The target was signal peptidase I from Chloroflexota, possibly a single domain of it.

Target sequence: MSALVSCLQGLVNIFFSGRYRVEGDSMLPSLAHRESVLVVRTRFRWNWLRRGDVVVFERPGGAGGIYIKRVVGLPGEDLRVAGGRVYLDGQQLEERYVQGAAVSEGRDSAEGRDSAEGRDSAEGRDSAEGRESREWFNGPDEYFLMGDNRADSNDSRAFGPVSAGLIKGRAWFRCWPPRLWRPIGRI

Starting binder sequence: PDFSLLSPEQQERFRRFLRRQIREAYAEEGLSDEEIAAKAEEDFAAFMAGDYAEPARRLGGQYSQ

Predicted starting complex, target first:
Amino acid sequence: MSALVSCLQGLVNIFFSGRYRVEGDSMLPSLAHRESVLVVRTRFRWNWLRRGDVVVFERPGGAGGIYIKRVVGLPGEDLRVAGGRVYLDGQQLEERYVQGAAVSEGRDSAEGRDSAEGRDSAEGRDSAEGRESREWFNGPDEYFLMGDNRADSNDSRAFGPVSAGLIKGRAWFRCWPPRLWRPIGRI
Amino acid sequence: PDFSLLSPEQQERFRRFLRRQIREAYAEEGLSDEEIAAKAEEDFAAFMAGDYAEPARRLGGQYSQ
């Protein structure tokens, strides 16, 4: 990719970006409470959503909140969460941005979680028991979104895949605090 | 959403997903594989036609509305 093309894309991104402040801890350790990000509209091909992108979206079901989460599942994918692990089409997804992913201490227990075993099932489970696993299929324009802080995130595990129409854009640059200015990784 | 936009591979993946969901939902009734496949194909056709409110309810919200 030529440096000129990358520079022009960056200038376009800035022009089509809005600023959003992160509230809460669902994206720890990647984004902290009160940090701000630039969110670019996904109208151009270089801004189309990919796995690992961070997005800002409206919660499905009409509560009116604006949320920020990571794209874990793409359209047309079969996604399963079991034992704190994510499986796409039966294959475990490697997730570098998650700390303690194997710990699912009730994992968004505020979501009316499937089973109390999700809390301590690791101790009695011996393995990926998956007893309280849940499975979703993403439709042709839907994304499965999860916070990086898996134990403390109200995300698609509670409200299901999110339509592209609810996604405001991709967070691509952390712009506050100034000492931490940097692009947001897609990993 | 227009499920006909799924690729043929994605549609087959969706069919497998539906069969798993139906097998789980009707586990106590002991349906044969053919009965499960028939129910899954019914739901698949409904999704393709845009009439998925009832299949989505049966699946317990495993697919977003």

However plausible they seem, all structures and binding effects here were computed, not measured.

## Mutant 1: F17Y/R20F

In the starting binder, the first incumbent, helix 1 laid F17 against target E135, W136 and F137, while R20 formed salt bridges with target D78 and E135. Assessed for binding, F17Y/R20F was predicted to hold far less strongly than the incumbent. No reliable pose emerged. Phenylalanine cannot pair with acids, and tyrosine's hydroxyl may have fitted poorly.

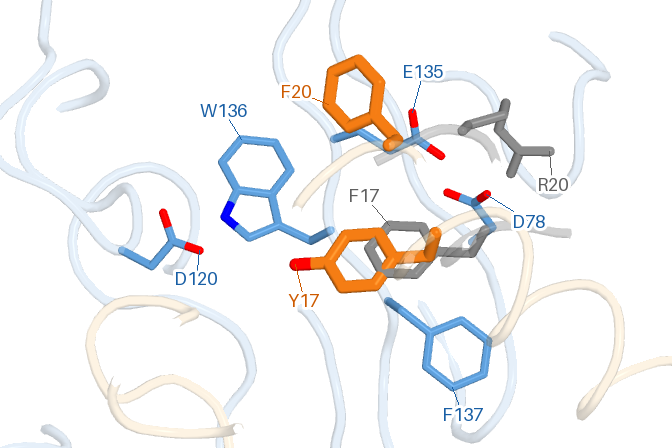
F17Y/R20F beside target D78, E135, W136 and F137, with old side chains gray, new ones orange and target residues blue. Dashes in these pictures mark polar contacts in a single prediction; the text counts only contacts that most of the models share.

## Mutant 2: R13Q/Y63F

Binder R13 hydrogen-bonded to the target's G76 backbone, paired with D89 and touched E77, D78 and F137; loop residue Y63 grazed target F137 and E142. The prediction for this mutant was much looser binding than the incumbent's. Its placement was uncertain, perhaps because neutral glutamine could not replace the salt bridge.

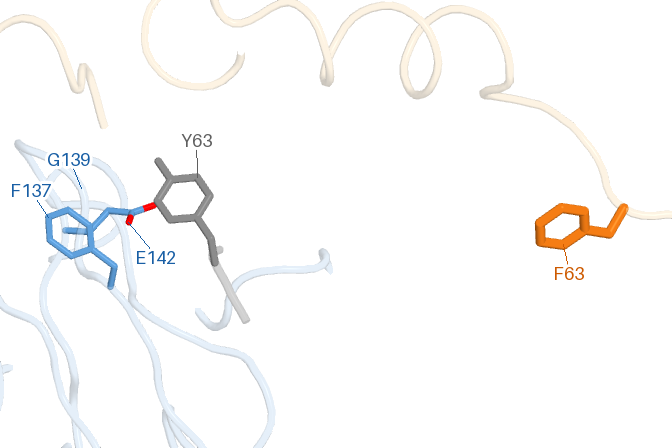
Y63F near target F137, G139 and E142.

## Mutant 3: R13I/F17Y

These edits replaced the binder's partner for target D89 and its ring against E135, W136 and F137. The mutant was expected to bind far less avidly than the incumbent. It found no convincing pose. Isoleucine lacks arginine's charge and reach, though either edit could have been responsible.

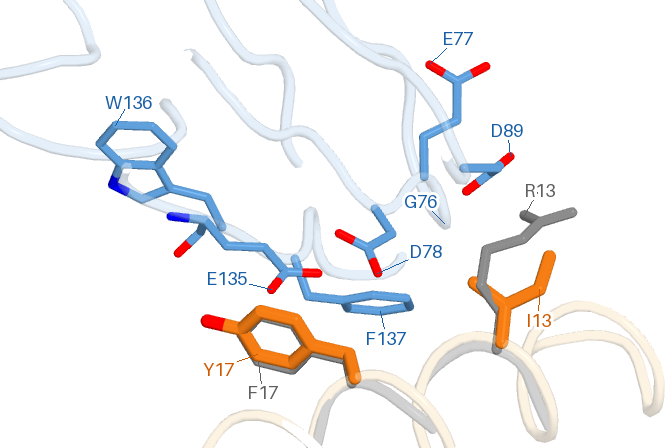
R13I/F17Y near target G76, D78, D89 and F137.

## Mutant 4: F14L/Y63V

Binder F14, in helix 1, rested against target F137, which Y63 also brushed. Modelled binding came out far weaker than the incumbent's, with no dependable pose. Both edits removed aromatic rings, possibly leaving F137 poorly covered.

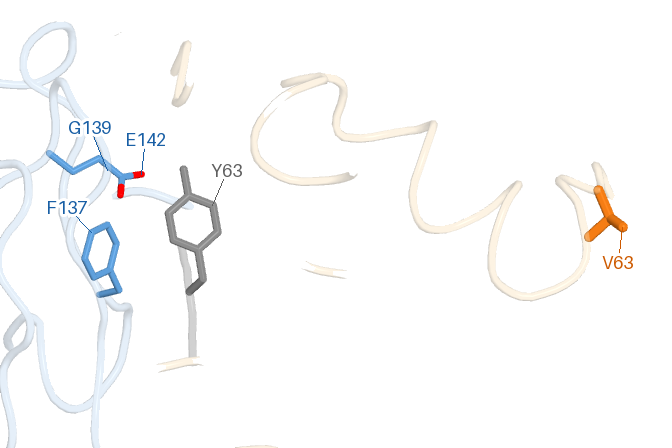
Y63V near target F137, G139 and E142.

## Mutant 5: F14I/Q62Y

Binder F14 touched target F137, and loop residue Q62 skimmed target E135, W136 and F137. This mutant was predicted to bind much less tightly than the incumbent. It could not be placed reliably. Branched isoleucine may have been a poor substitute for a flat ring, or tyrosine too bulky.

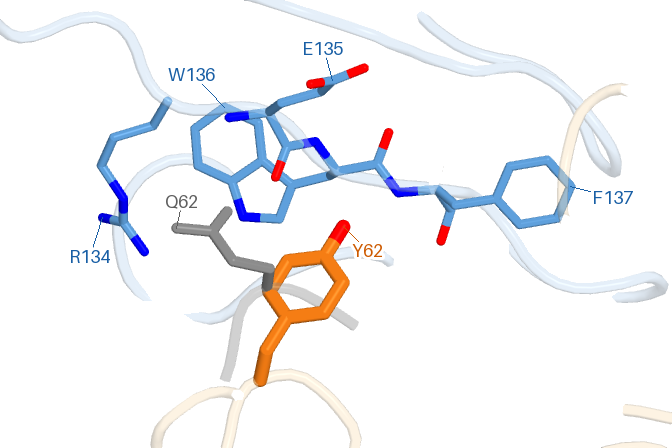
Q62Y near target E135, W136 and F137.

## Mutant 6: F3S/Y63D

F3, in the binder's opening loop, covered target F137, G139 and P140, while Y63 lay at the edge of target E142. The mutant was expected to bind with far less avidity than the incumbent. Its pose was unresolved. Serine offered little nonpolar surface, and aspartate may have repelled E142.

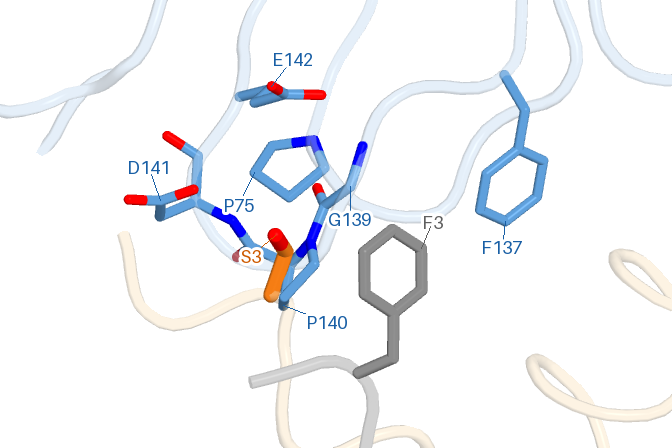
F3S near target F137, G139 and P140.

## Mutant 7: Q10D/Q62R

Binder Q10, in helix 1, leaned on target G76, and Q62 lightly met the target's E135–F137 strand. Computed binding fell far below the incumbent's, and no trustworthy pose appeared. Aspartate may have been unwelcome near this acidic surface, but the modest original contacts left the cause unclear.

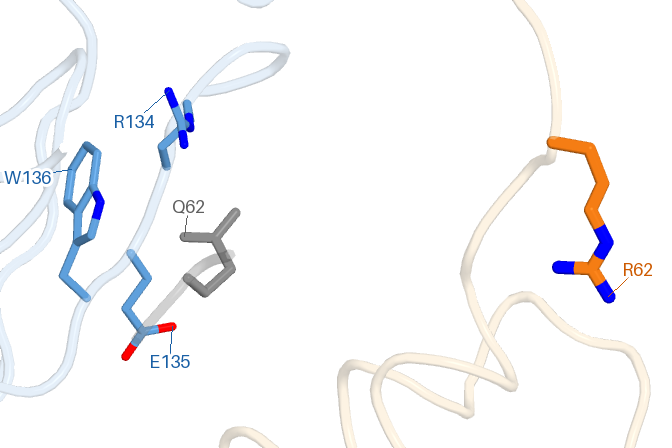
Q62R near target R134, E135 and W136.

## Mutant 8: E24R/D43Y

Neither binder E24, in helix 1, nor D43, in helix 2, had a steady target contact. This mutant was predicted to bind more tightly than the incumbent, and both edits were carried forward. R24 formed a salt bridge with target E135, while Y43 made no lasting contact. Binder F3 lost its contact with target G139, and R13 those with E77 and D78. Reversing a charge near an acid plausibly helped, although the edits were not tested separately.

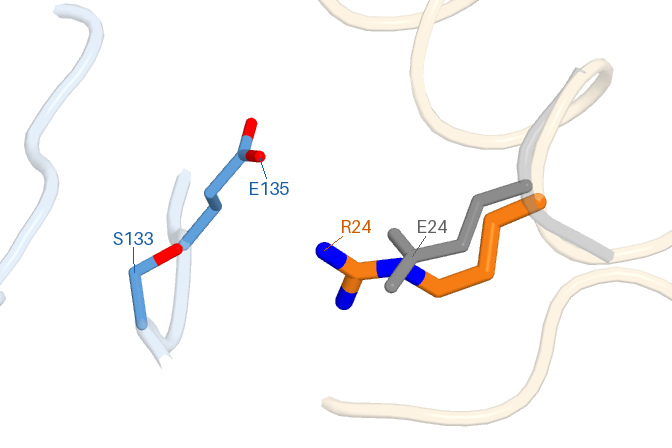
E24R near target S133 and E135.

## Mutant 9: F17L/Y63W

In the new incumbent, F17 touched target D78, E135, W136 and F137, and Y63 hydrogen-bonded to the F137 backbone. The mutant was expected to bind far less avidly than the incumbent. No credible pose was found. Leucine may have underfilled the ring's space, and tryptophan may have disrupted the hydrogen bond.

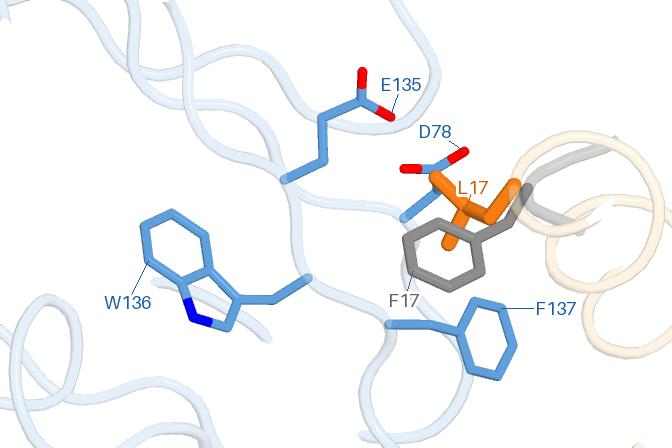
F17L near target D78, E135, W136 and F137.

## Mutant 10: L6R/F14L

Binder L6, in the opening loop, nestled against target F137 and P140, with F14 also meeting F137. Predicted binding was much weaker than the incumbent's, again without a settled pose. Putting a charge on this nonpolar patch while removing a ring probably undermined the packing.

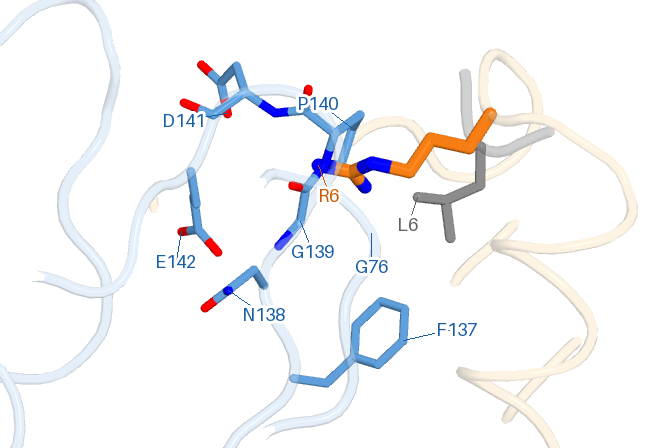
L6R near target F137, P140 and E142.

## Mutant 11: L5A/Y63L

Binder loop residue L5 lay against target P140, and Y63 bonded to the target's F137 backbone. The prediction was looser binding than the incumbent's. A5 only grazed P140, L63 made no steady contact, and binder Q62 lost its hold on target W136 and the F137 backbone. Binder P1 and F3 gained contact with P140, and F3 with G139, apparently too little to compensate.

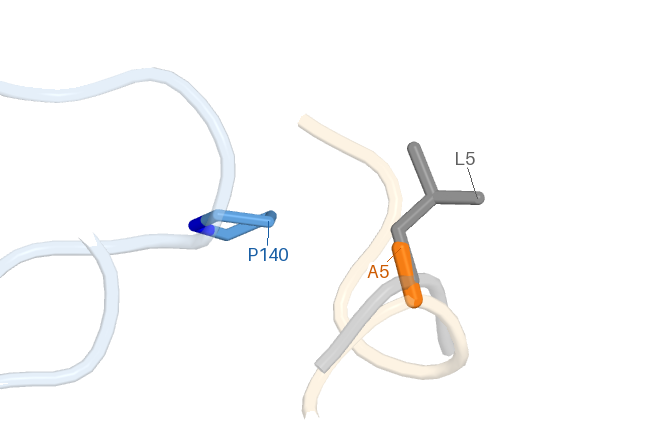
L5A beside target P140.

## Mutant 12: L5F/R13K

Binder L5 touched target P140, while R13 paired with target D89 and hydrogen-bonded to the G76 backbone. This mutant was expected to bind about as well as the incumbent, which stayed in place. F5 still met P140, and K13 kept the salt bridge but lost the hydrogen bond. Positive charge thus seemed more important than that bond, unless F5 masked a cost.

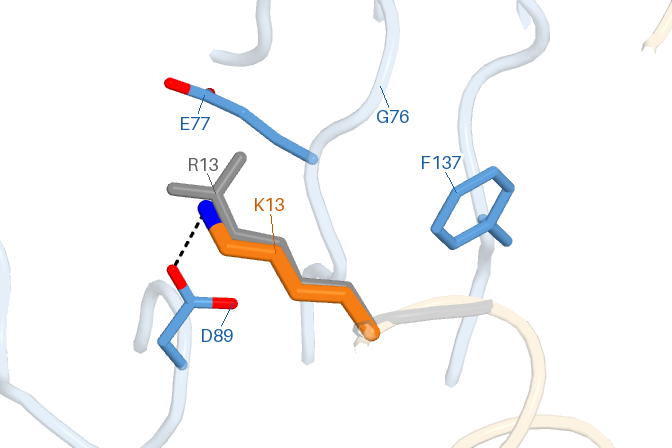
R13K near target G76, E77, D89 and F137.

## Mutant 13: E28D/A40V

Binder E28, in helix 1, and A40, in helix 2, had no steady contact with the target. Modelled binding was stronger than the incumbent's, and both edits were kept. Neither new side chain engaged the target, though binder F3 gained contact with target F137. The contacts did not clearly explain the gain; a subtle shift in the helices was one possibility.

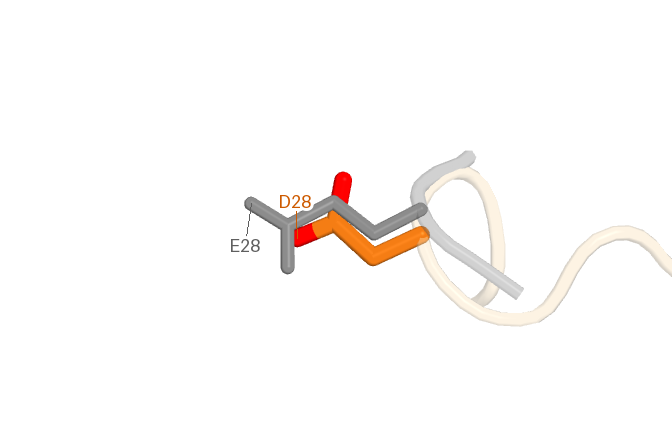
E28D, with no target residue close enough to be drawn.

## Mutant 14: L6F/F17M

Binder L6 sat against target F137 and P140, and F17 against target D78 and the E135–F137 strand. The mutant was predicted to bind far less tightly than the incumbent. Its pose was uncertain. Flexible methionine may have lacked the ring's shape, or F6 may have crowded its neighbors.

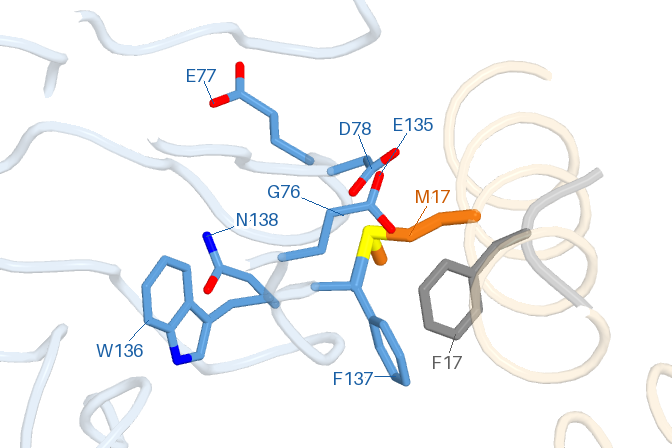
F17M near target D78, E135, W136 and F137.

## Mutant 15: F14Y/R24N

Binder F14 contacted target F137, and R24 paired with target E135. This mutant was expected to bind much less avidly than the incumbent. Y14 still touched F137, but N24 had no steady partner. The lost salt bridge was a likely cause, though the added hydroxyl could also have hurt.

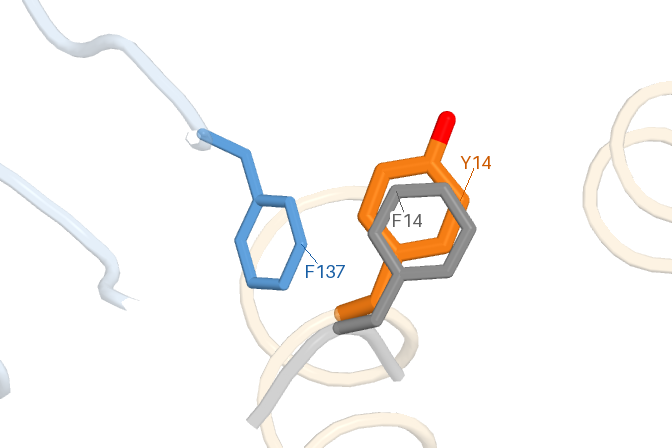
F14Y beside target F137.

## Mutant 16: F3I/Q21H

Binder F3 rested on target F137, and Q21, in helix 1, hydrogen-bonded to target E135. Computed binding was far weaker than the incumbent's. I3 lost steady contact, and H21 touched E135 without the hydrogen bond. Target D89 also switched its salt bridge from binder R13 to R16. Both replacements probably lacked the reach or geometry of the originals.

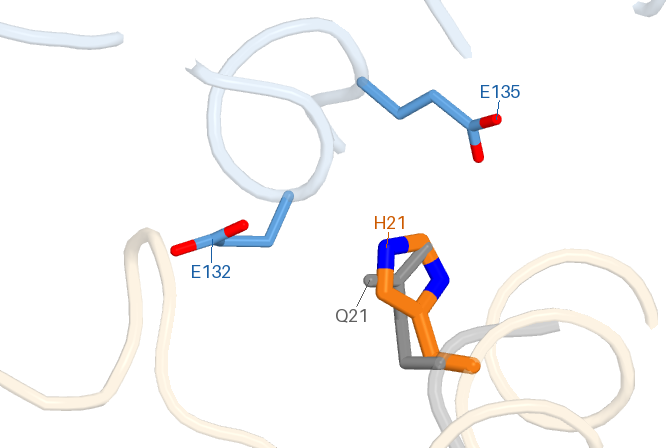
Q21H near target E132 and E135.

## Mutant 17: Q10S/R13Y

Binder Q10 touched target G76 and hydrogen-bonded to the P75 backbone, while R13 engaged G76 and D89. The prediction was far looser binding than the incumbent's, with no reliable pose. Serine was probably too short, and tyrosine, like glutamine and isoleucine earlier, offered D89 no positive charge.

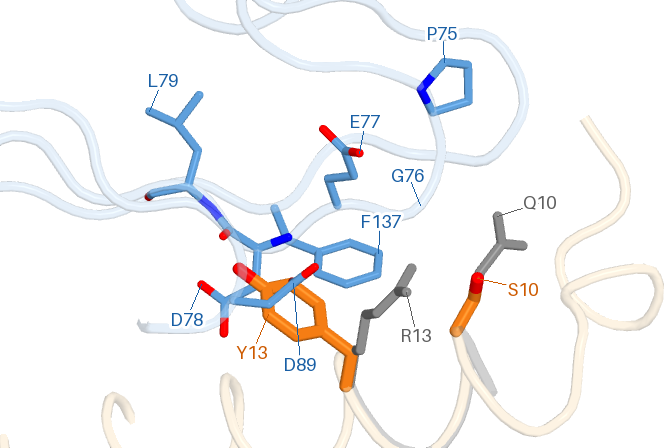
Q10S/R13Y near target P75, G76 and D89.

## Mutant 18: F3L/F17M

Binder F3 and F17 both met target F137, with F17 also reaching D78, E135 and W136. The mutant was expected to bind far less avidly than the incumbent. No convincing pose emerged, suggesting again that flexible nonpolar chains could not stand in for these rings.

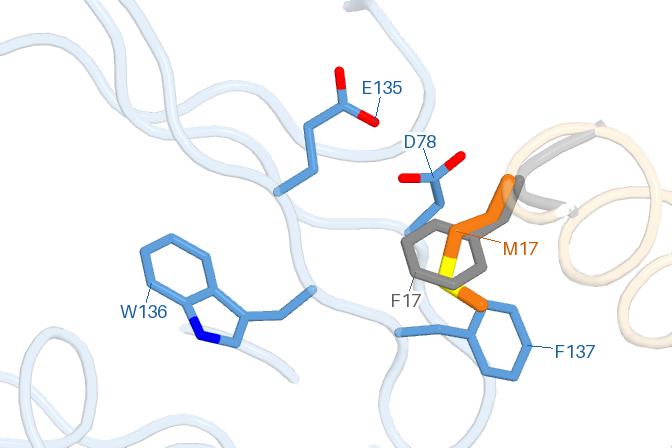
F17M near target D78, E135, W136 and F137.

## What the predictions favored

The best design was mutant 13, carrying E24R/E28D/A40V/D43Y, and it was predicted to bind far better than the start, with a confidently modelled interface.

Final binder sequence: PDFSLLSPEQQERFRRFLRRQIRRAYADEGLSDEEIAAKVEEYFAAFMAGDYAEPARRLGGQYSQ

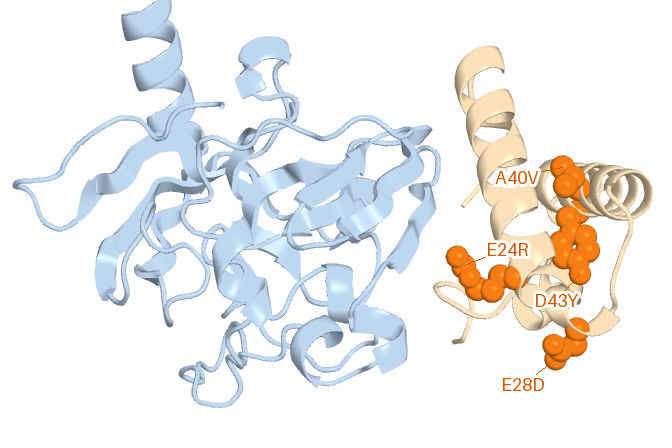
The final complex, with the target pale blue, the binder pale orange and side chains that differ from the start as orange spheres.

The predictions favored a nonpolar cluster around target F137 and P140: phenylalanines at binder positions 3, 14 and 17, leucine at 6, and leucine or phenylalanine at 5. Around it, they favored positive charges facing the target's acids, with arginine or lysine at 13 for D89, arginine at 20 for D78 and E135, and arginine at 24 for E135. Binder Q10, Q21 and Q62 added hydrogen bonds to the target's P75 backbone, E135 and F137 backbone, respectively.

Since edits came in pairs, individual effects remained inferences. Still, the predictions argued against replacing the three phenylalanines, even with similar residues, neutralizing those positive charges, placing a charge at binder position 6, or changing the interface glutamines or Y63.